The target was a bacterial HAD family phosphatase, or possibly one domain of it: MIEAVIFDMDGLMVDTESFYTQAITEVANKRGREFTLKLKQEMMGRQGIESMTIFKEQLELEETPLELLEERSKIFGGLLNASRIEPLPGLLKLLDELRKEGIRRAIASSSKRCWIEIIVSRFGLDGEFEVIVSGDDVRYGKPDPEIYLLTARRLGLSPENCLVLEDAPVGVIAAKKAGMYCIVCPNQFSQGLDFSLADTVVNSLEDVTLNLITNLTES

The starting design was a 66-residue minibinder: MTPEEAERLMERFLRESLGAGKTLDEILDQLEAIRQAAKNAGDHALHDAAYAVWQRVFARELRERQ

Folding the sequences together gives this model.
Amino acid sequence: MIEAVIFDMDGLMVDTESFYTQAITEVANKRGREFTLKLKQEMMGRQGIESMTIFKEQLELEETPLELLEERSKIFGGLLNASRIEPLPGLLKLLDELRKEGIRRAIASSSKRCWIEIIVSRFGLDGEFEVIVSGDDVRYGKPDPEIYLLTARRLGLSPENCLVLEDAPVGVIAAKKAGMYCIVCPNQFSQGLDFSLADTVVNSLEDVTLNLITNLTES
Amino acid sequence: MTPEEAERLMERFLRESLGAGKTLDEILDQLEAIRQAAKNAGDHALHDAAYAVWQRVFARELRERQ
């Protein structure tokens, strides 16, 4: 019944949320403001412009969301280029199991396509994902279902045959609004948030097994 | 363009496409192209109208597969 697994990227496949936090903290600190975990959690998983709109409004900043986004993106890009990055635990094993079982794989990420492609290439995963949908491909970010509906369309699958792996509440909402199954794996920044809409919560991708996936559709 | 003009344009596109015998798959492809062009041009009203019609056509395609 599950014919494809759709991966969120940031905070699920790779710990880029730490790089976003570092970049956004720098932007806030330059303006004498504090970047809190609570504010981070309100911003997580959204498109960059929406995240920076929340940031601007909560910190009462004068710059436009676009100006703030450009500054953060420059810092983030520098961090990504300068840092060693590794797949989060369980990712490579899960991808191998899905491939062997003939379950299709896609990425649906709020990030720019260029960053998604850099990360995929660095992990040696070129060609692993049949469909990649980026923040550049949609007008509305999570929690709007657009990104997941577009992914299903490009896979040629019904949403009910798709499983989304997510780490953030807005992504869970987007997946469920799209009519998909959703397993959430919270990261260090999303622990304790409301994931009641998710079909299952796991502590690590290591816990996402073929049996778990099969059992989602048997209920 | 205005939201009302965009809505009328996309509804007309859908009616004419169906009347011309286009498959739902062909209509979805064309709507995706219109959405992307509207996004690139900054025509938010056209994007939103095309997206709304795309959602309806995709839902119809899924029902017809079942």

The binder's second and third helices lay against a site of mixed chemistry. At one end the target offered mostly polar groups, from D136, R139, Y140 and D144. Next came a helix bearing E146, L149, L150, A152 and R153, and then a loop containing S158 and P159. All structures and binding outcomes described here were computed rather than measured. Each trial edited the best design so far, the incumbent, and was compared with it.

Trial 1 changed L to V at position 62, where the binder's third helix rested on target S158 and P159. Predicted affinity increased, and the edit was kept. Valine touched the same two residues, so the contacts did not explain the gain.

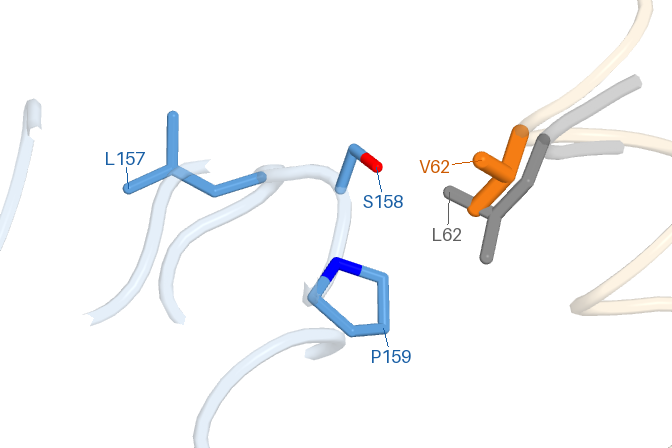
L to V at position 62 beside target L157, S158 and P159, with the old side chain gray, the new one orange and target residues blue. Dashes in these pictures mark polar contacts in a single prediction; the description keeps to bonds found in a majority of the models.

Trial 2 changed D to W at position 25, in the second helix. The aspartate made a salt bridge and a backbone hydrogen bond with target R153. Predicted affinity decreased sharply, and no reliable binding pose emerged. Replacing the arginine's charge partner with a bulky neutral ring probably disrupted this patch.

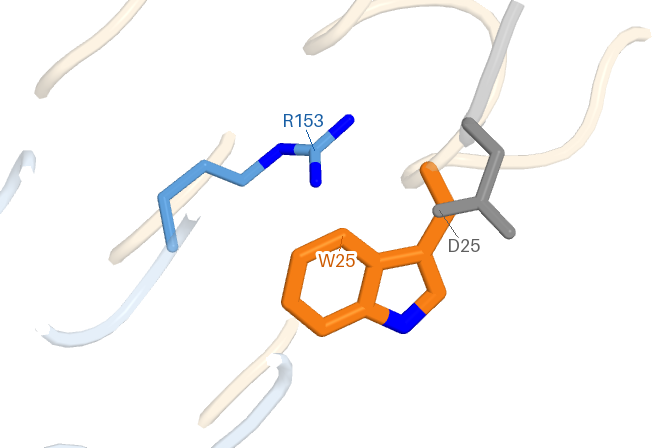
D to W at position 25, with target R153.

Trial 3 changed E to Q at position 32, whose glutamate lay against target L150 and formed another salt bridge with R153. A large decrease in predicted affinity followed, and the binder could not be placed with confidence. Glutamine has nearly the same shape as glutamate, which suggested that the negative charge was what mattered.

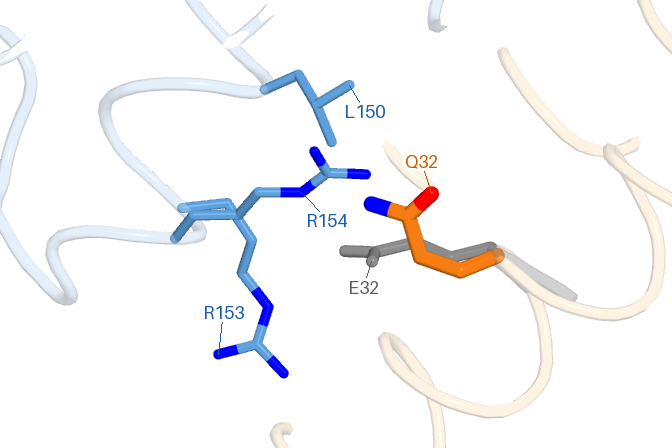
E to Q at position 32, overlaid on the incumbent's pose, with target L150, R153 and R154.

Trial 4 changed F to Y at position 58, a third-helix ring nestled among target L149, A152, R153 and P159. Predicted affinity decreased. Tyrosine kept those contacts and added a hydrogen bond to the backbone of target L157. That bond may not have repaid the cost of taking a hydroxyl out of water.

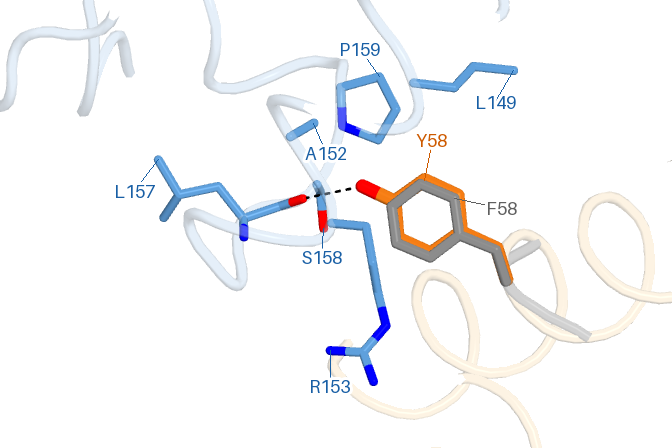
F to Y at position 58, among target L149, A152, R153, L157 and P159.

Trial 5 changed F to W at position 58, replacing the same ring. The decrease in predicted affinity was large, and the pose became uncertain. Together, the two substitutions suggested a space that fitted phenylalanine and tolerated added bulk poorly.

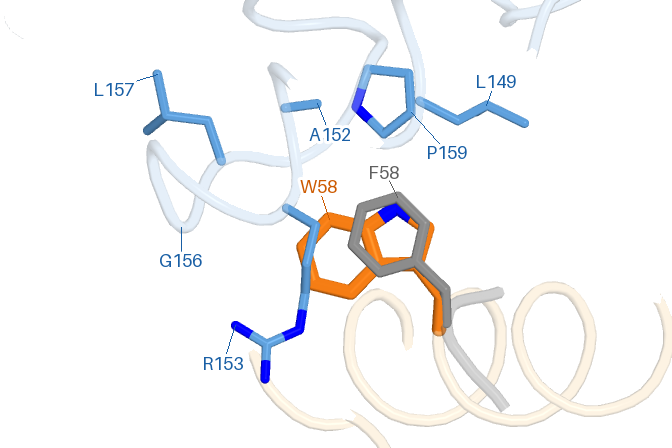
F to W at position 58, among target L149, A152, R153 and P159.

Trial 6 changed D to W at position 48, where the third-helix aspartate touched target Y140 and hydrogen-bonded to it. Predicted affinity decreased steeply, leaving no dependable model of the complex. Tryptophan probably could not reproduce the short, polar link made by a carboxylate.

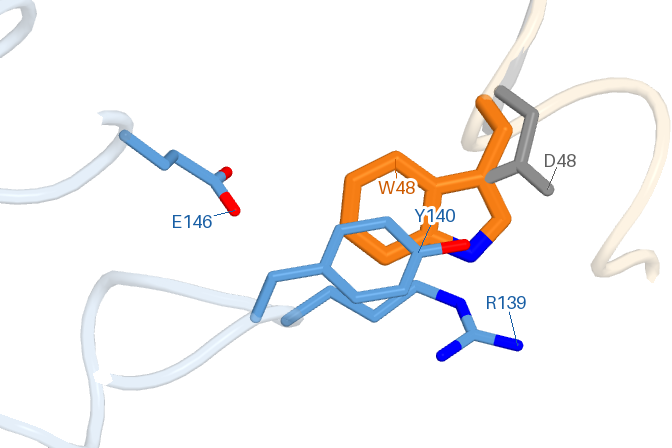
D to W at position 48, overlaid on the incumbent's pose, with target R139, Y140 and E146.

Trial 7 changed H to W at position 44, one turn earlier, where histidine leaned on target R139 and shared a hydrogen bond with it. The result was a decrease in predicted affinity. Tryptophan still touched R139 but made no hydrogen bond. Binder K39 also lost its packing against target V138 and R139, as did binder H47 against Y140, so the larger ring may have displaced its neighbors.

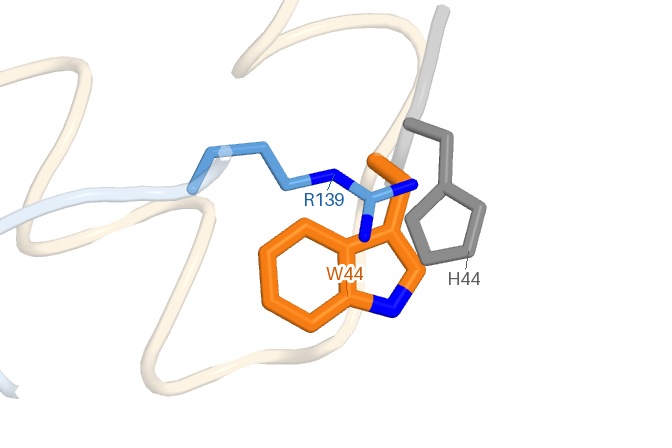
H to W at position 44, with target R139.

Trial 8 changed Y to V at position 51. This tyrosine contacted target Y140 and E146 and hydrogen-bonded to D144 and the E146 backbone. Predicted affinity decreased greatly, and no convincing pose was found. Valine, short and without a hydroxyl, presumably could neither fill the space nor supply the bonds.

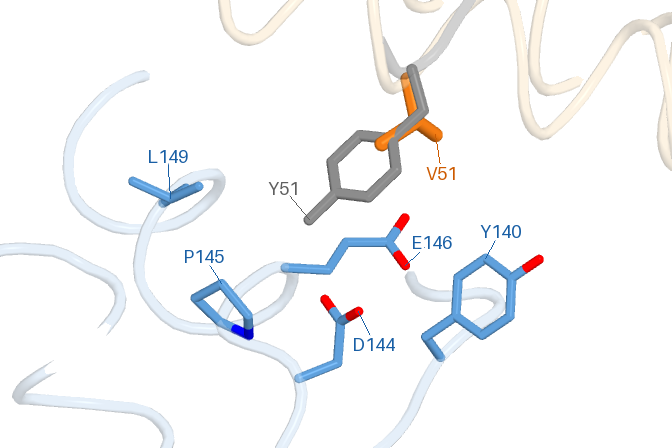
Y to V at position 51, overlaid on the incumbent's pose, with target Y140, D144 and E146.

Trial 9 changed L to F at position 28, where the second-helix leucine lay along target R153. Predicted affinity decreased. Phenylalanine still met the arginine, and binder E61 and R65 gained contacts with target R153 and G156, respectively. However, R153 lost its salt bridges to binder D29 and E32 and its backbone hydrogen bond with D25. The ring seemed to disturb a polar network worth more than the added packing.

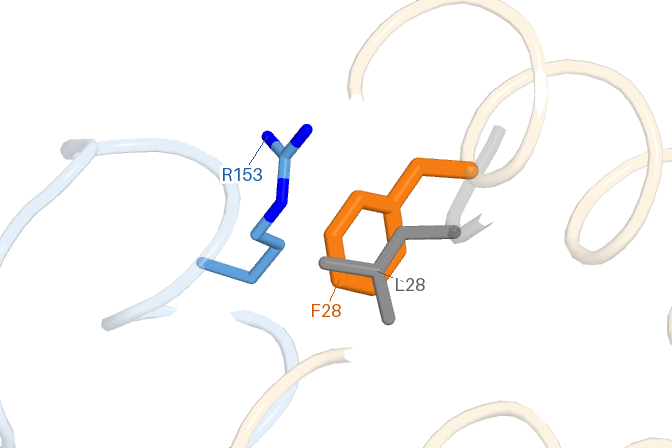
L to F at position 28, with target R153.

Trial 10 changed W to Y at position 54, whose indole reached from the third helix across target L149, L150 and R153. There was a large decrease in predicted affinity, with the binder's placement left in doubt. A smaller, more polar ring probably covered the two leucines less well.

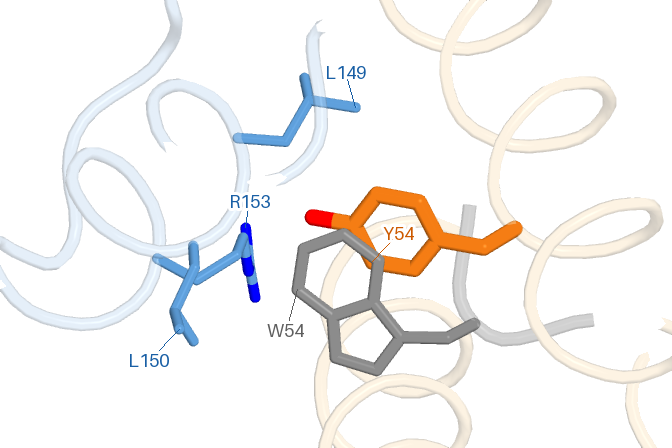
W to Y at position 54, with target L149, L150 and R153.

Trial 11 changed K to W at position 39. The second-helix lysine ran along target V138 and R139 and hydrogen-bonded to the backbone of D136. Predicted affinity decreased sharply, and the modelled complex was unreliable. A rigid indole was likely a poor substitute for a flexible chain with a hydrogen-bond donor at its tip.

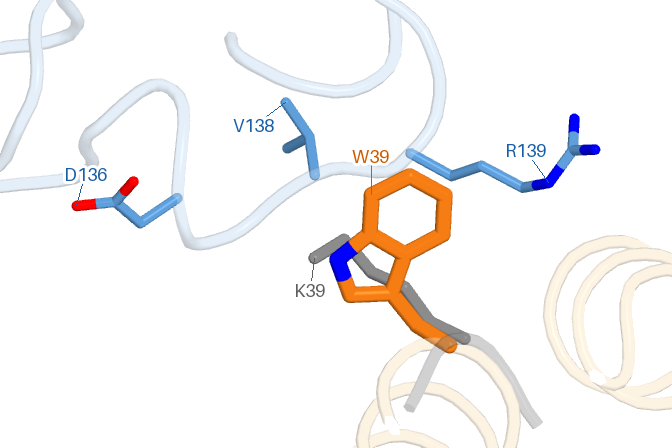
K to W at position 39, with target D136, V138 and R139.

Trial 12, still built on the design from trial 1, combined R to M at position 35, E to D at position 61 and V to L at position 62. Binder R35 lay against target E146 and formed a salt bridge with it, E61 grazed R153, and V62 sat on S158 and P159. Predicted affinity increased, and all three edits entered the incumbent. M35 only brushed E146, D61 had no stable target contact, and the restored L62 touched the same loop residues. Binder Q66 also lost a hydrogen bond to target E160. These contacts did not account for the gain, and no single edit could be credited.

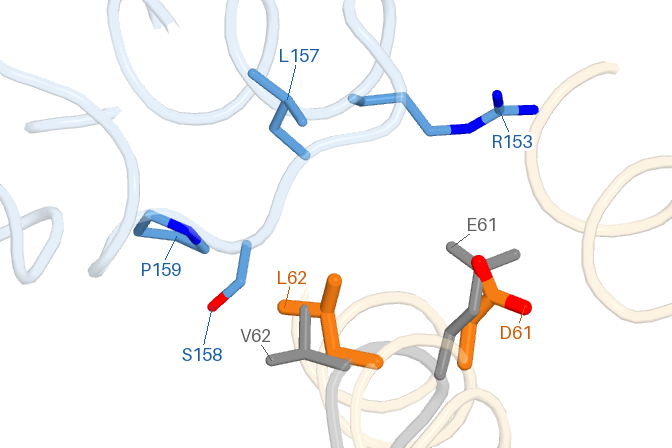
V to L at position 62 and E to D at position 61, with target R153, L157, S158 and P159.

Trial 13 changed H to E at position 47, where histidine touched target R139 and Y140 and hydrogen-bonded to E146. Predicted affinity was essentially unchanged, so the incumbent stayed. Glutamate retained only the R139 contact. Binder K39 lost its packing and moved its hydrogen bond from the backbone of target D136 to that of V138, while binder F58 gained contact with L149. The gains and losses may have roughly cancelled.

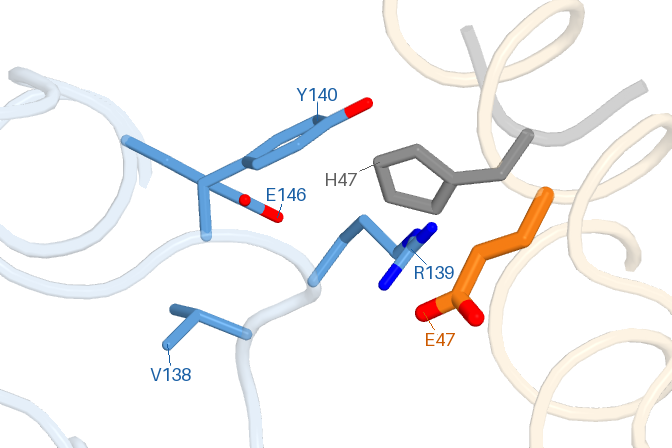
H to E at position 47, with target V138, R139, Y140 and E146.

Trial 14 combined H to Y at position 44, Q to F at position 55 and Q to K at position 66. Binder H44 touched and hydrogen-bonded to target R139, Q55 rested on L149, and the terminal Q66 only just reached E160. Predicted affinity decreased greatly, with no trustworthy pose to inspect. A larger ring at position 44 had also been unfavorable in trial 7, but any of these edits could have contributed.

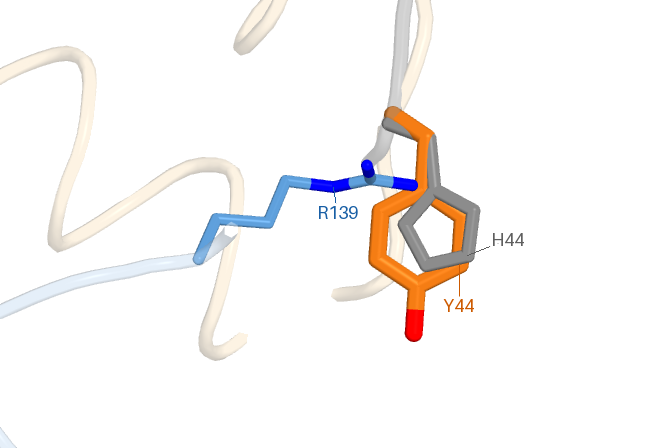
H to Y at position 44, with target R139.

Trial 15 changed Q to L at position 36, where the second helix made glancing contact with target D136 and D137. An increase in predicted affinity made this variant the incumbent. Leucine touched those residues just as lightly, and binder D48 lost a salt bridge to target R139, so the contacts offered no explanation. Leucine's strong preference for helices was one possible contributor.

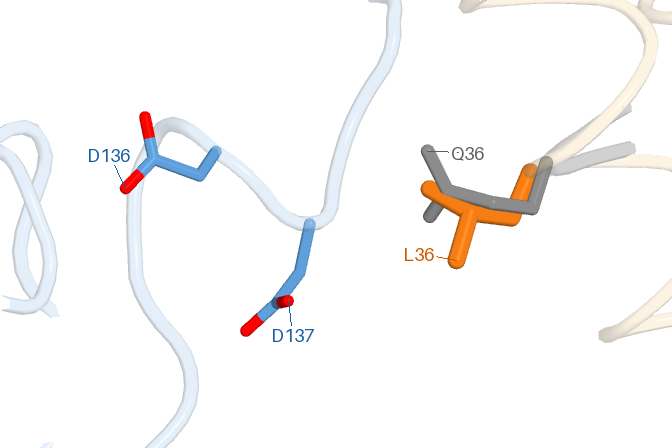
Q to L at position 36, with target D136 and D137.

Trial 16 combined H to Y at position 47, D to M at position 48 and W to Y at position 54. Binder H47 engaged target R139, Y140 and E146, D48 hydrogen-bonded to Y140, and W54 covered L149, L150 and R153. Predicted affinity decreased steeply, and no pose could be assigned with confidence. The edit at position 54 had been costly alone and might have sufficed here, while the effects of the other two could not be separated.

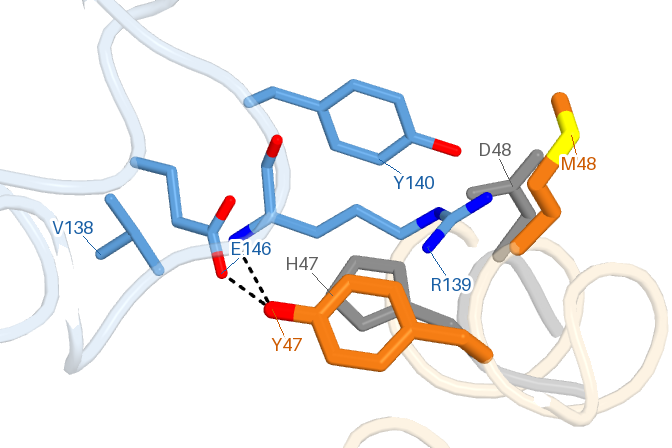
H to Y at position 47 and D to M at position 48, with target V138, R139, Y140 and E146.

The best design overall was the variant from trial 15: MTPEEAERLMERFLRESLGAGKTLDEILDQLEAIMLAAKNAGDHALHDAAYAVWQRVFARDLRERQ

It differed from the start by R to M at position 35, Q to L at position 36 and E to D at position 61, position 62 having returned to leucine. Its predicted affinity was far higher than the start's, and its interface was modelled with confidence.

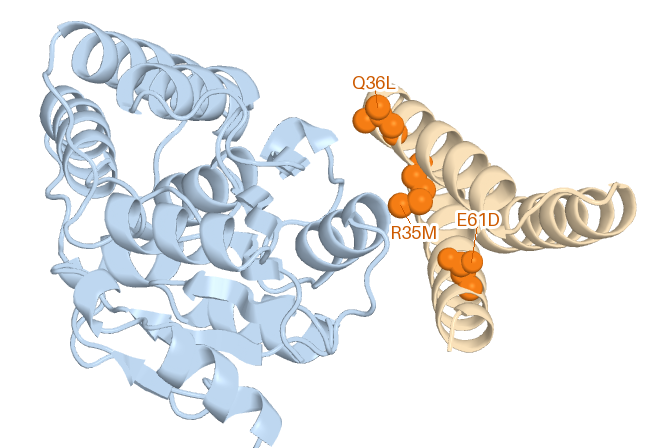
The final complex, with the target pale blue, the binder pale orange and side chains that differ from the start as orange spheres.

The predictions favored a binder that surrounded target R153 with acidic side chains at positions 25, 29 and 32 and a leucine at 28, although position 29 was never varied. The neighboring nonpolar surface of the target was best covered by tryptophan at binder position 54 and phenylalanine at 58. At the polar end, the predictions favored side chains that both packed and hydrogen-bonded: binder K39, H44, D48 and Y51. Position 47 tolerated glutamate, and the favorable edits lay at the margins of the interface, where contacts explained little. The changes to avoid were removing charge beside target R153, putting bulkier rings at binder positions 25, 28, 39, 44, 48 or 58, and shrinking the aromatic side chains at 51 and 54.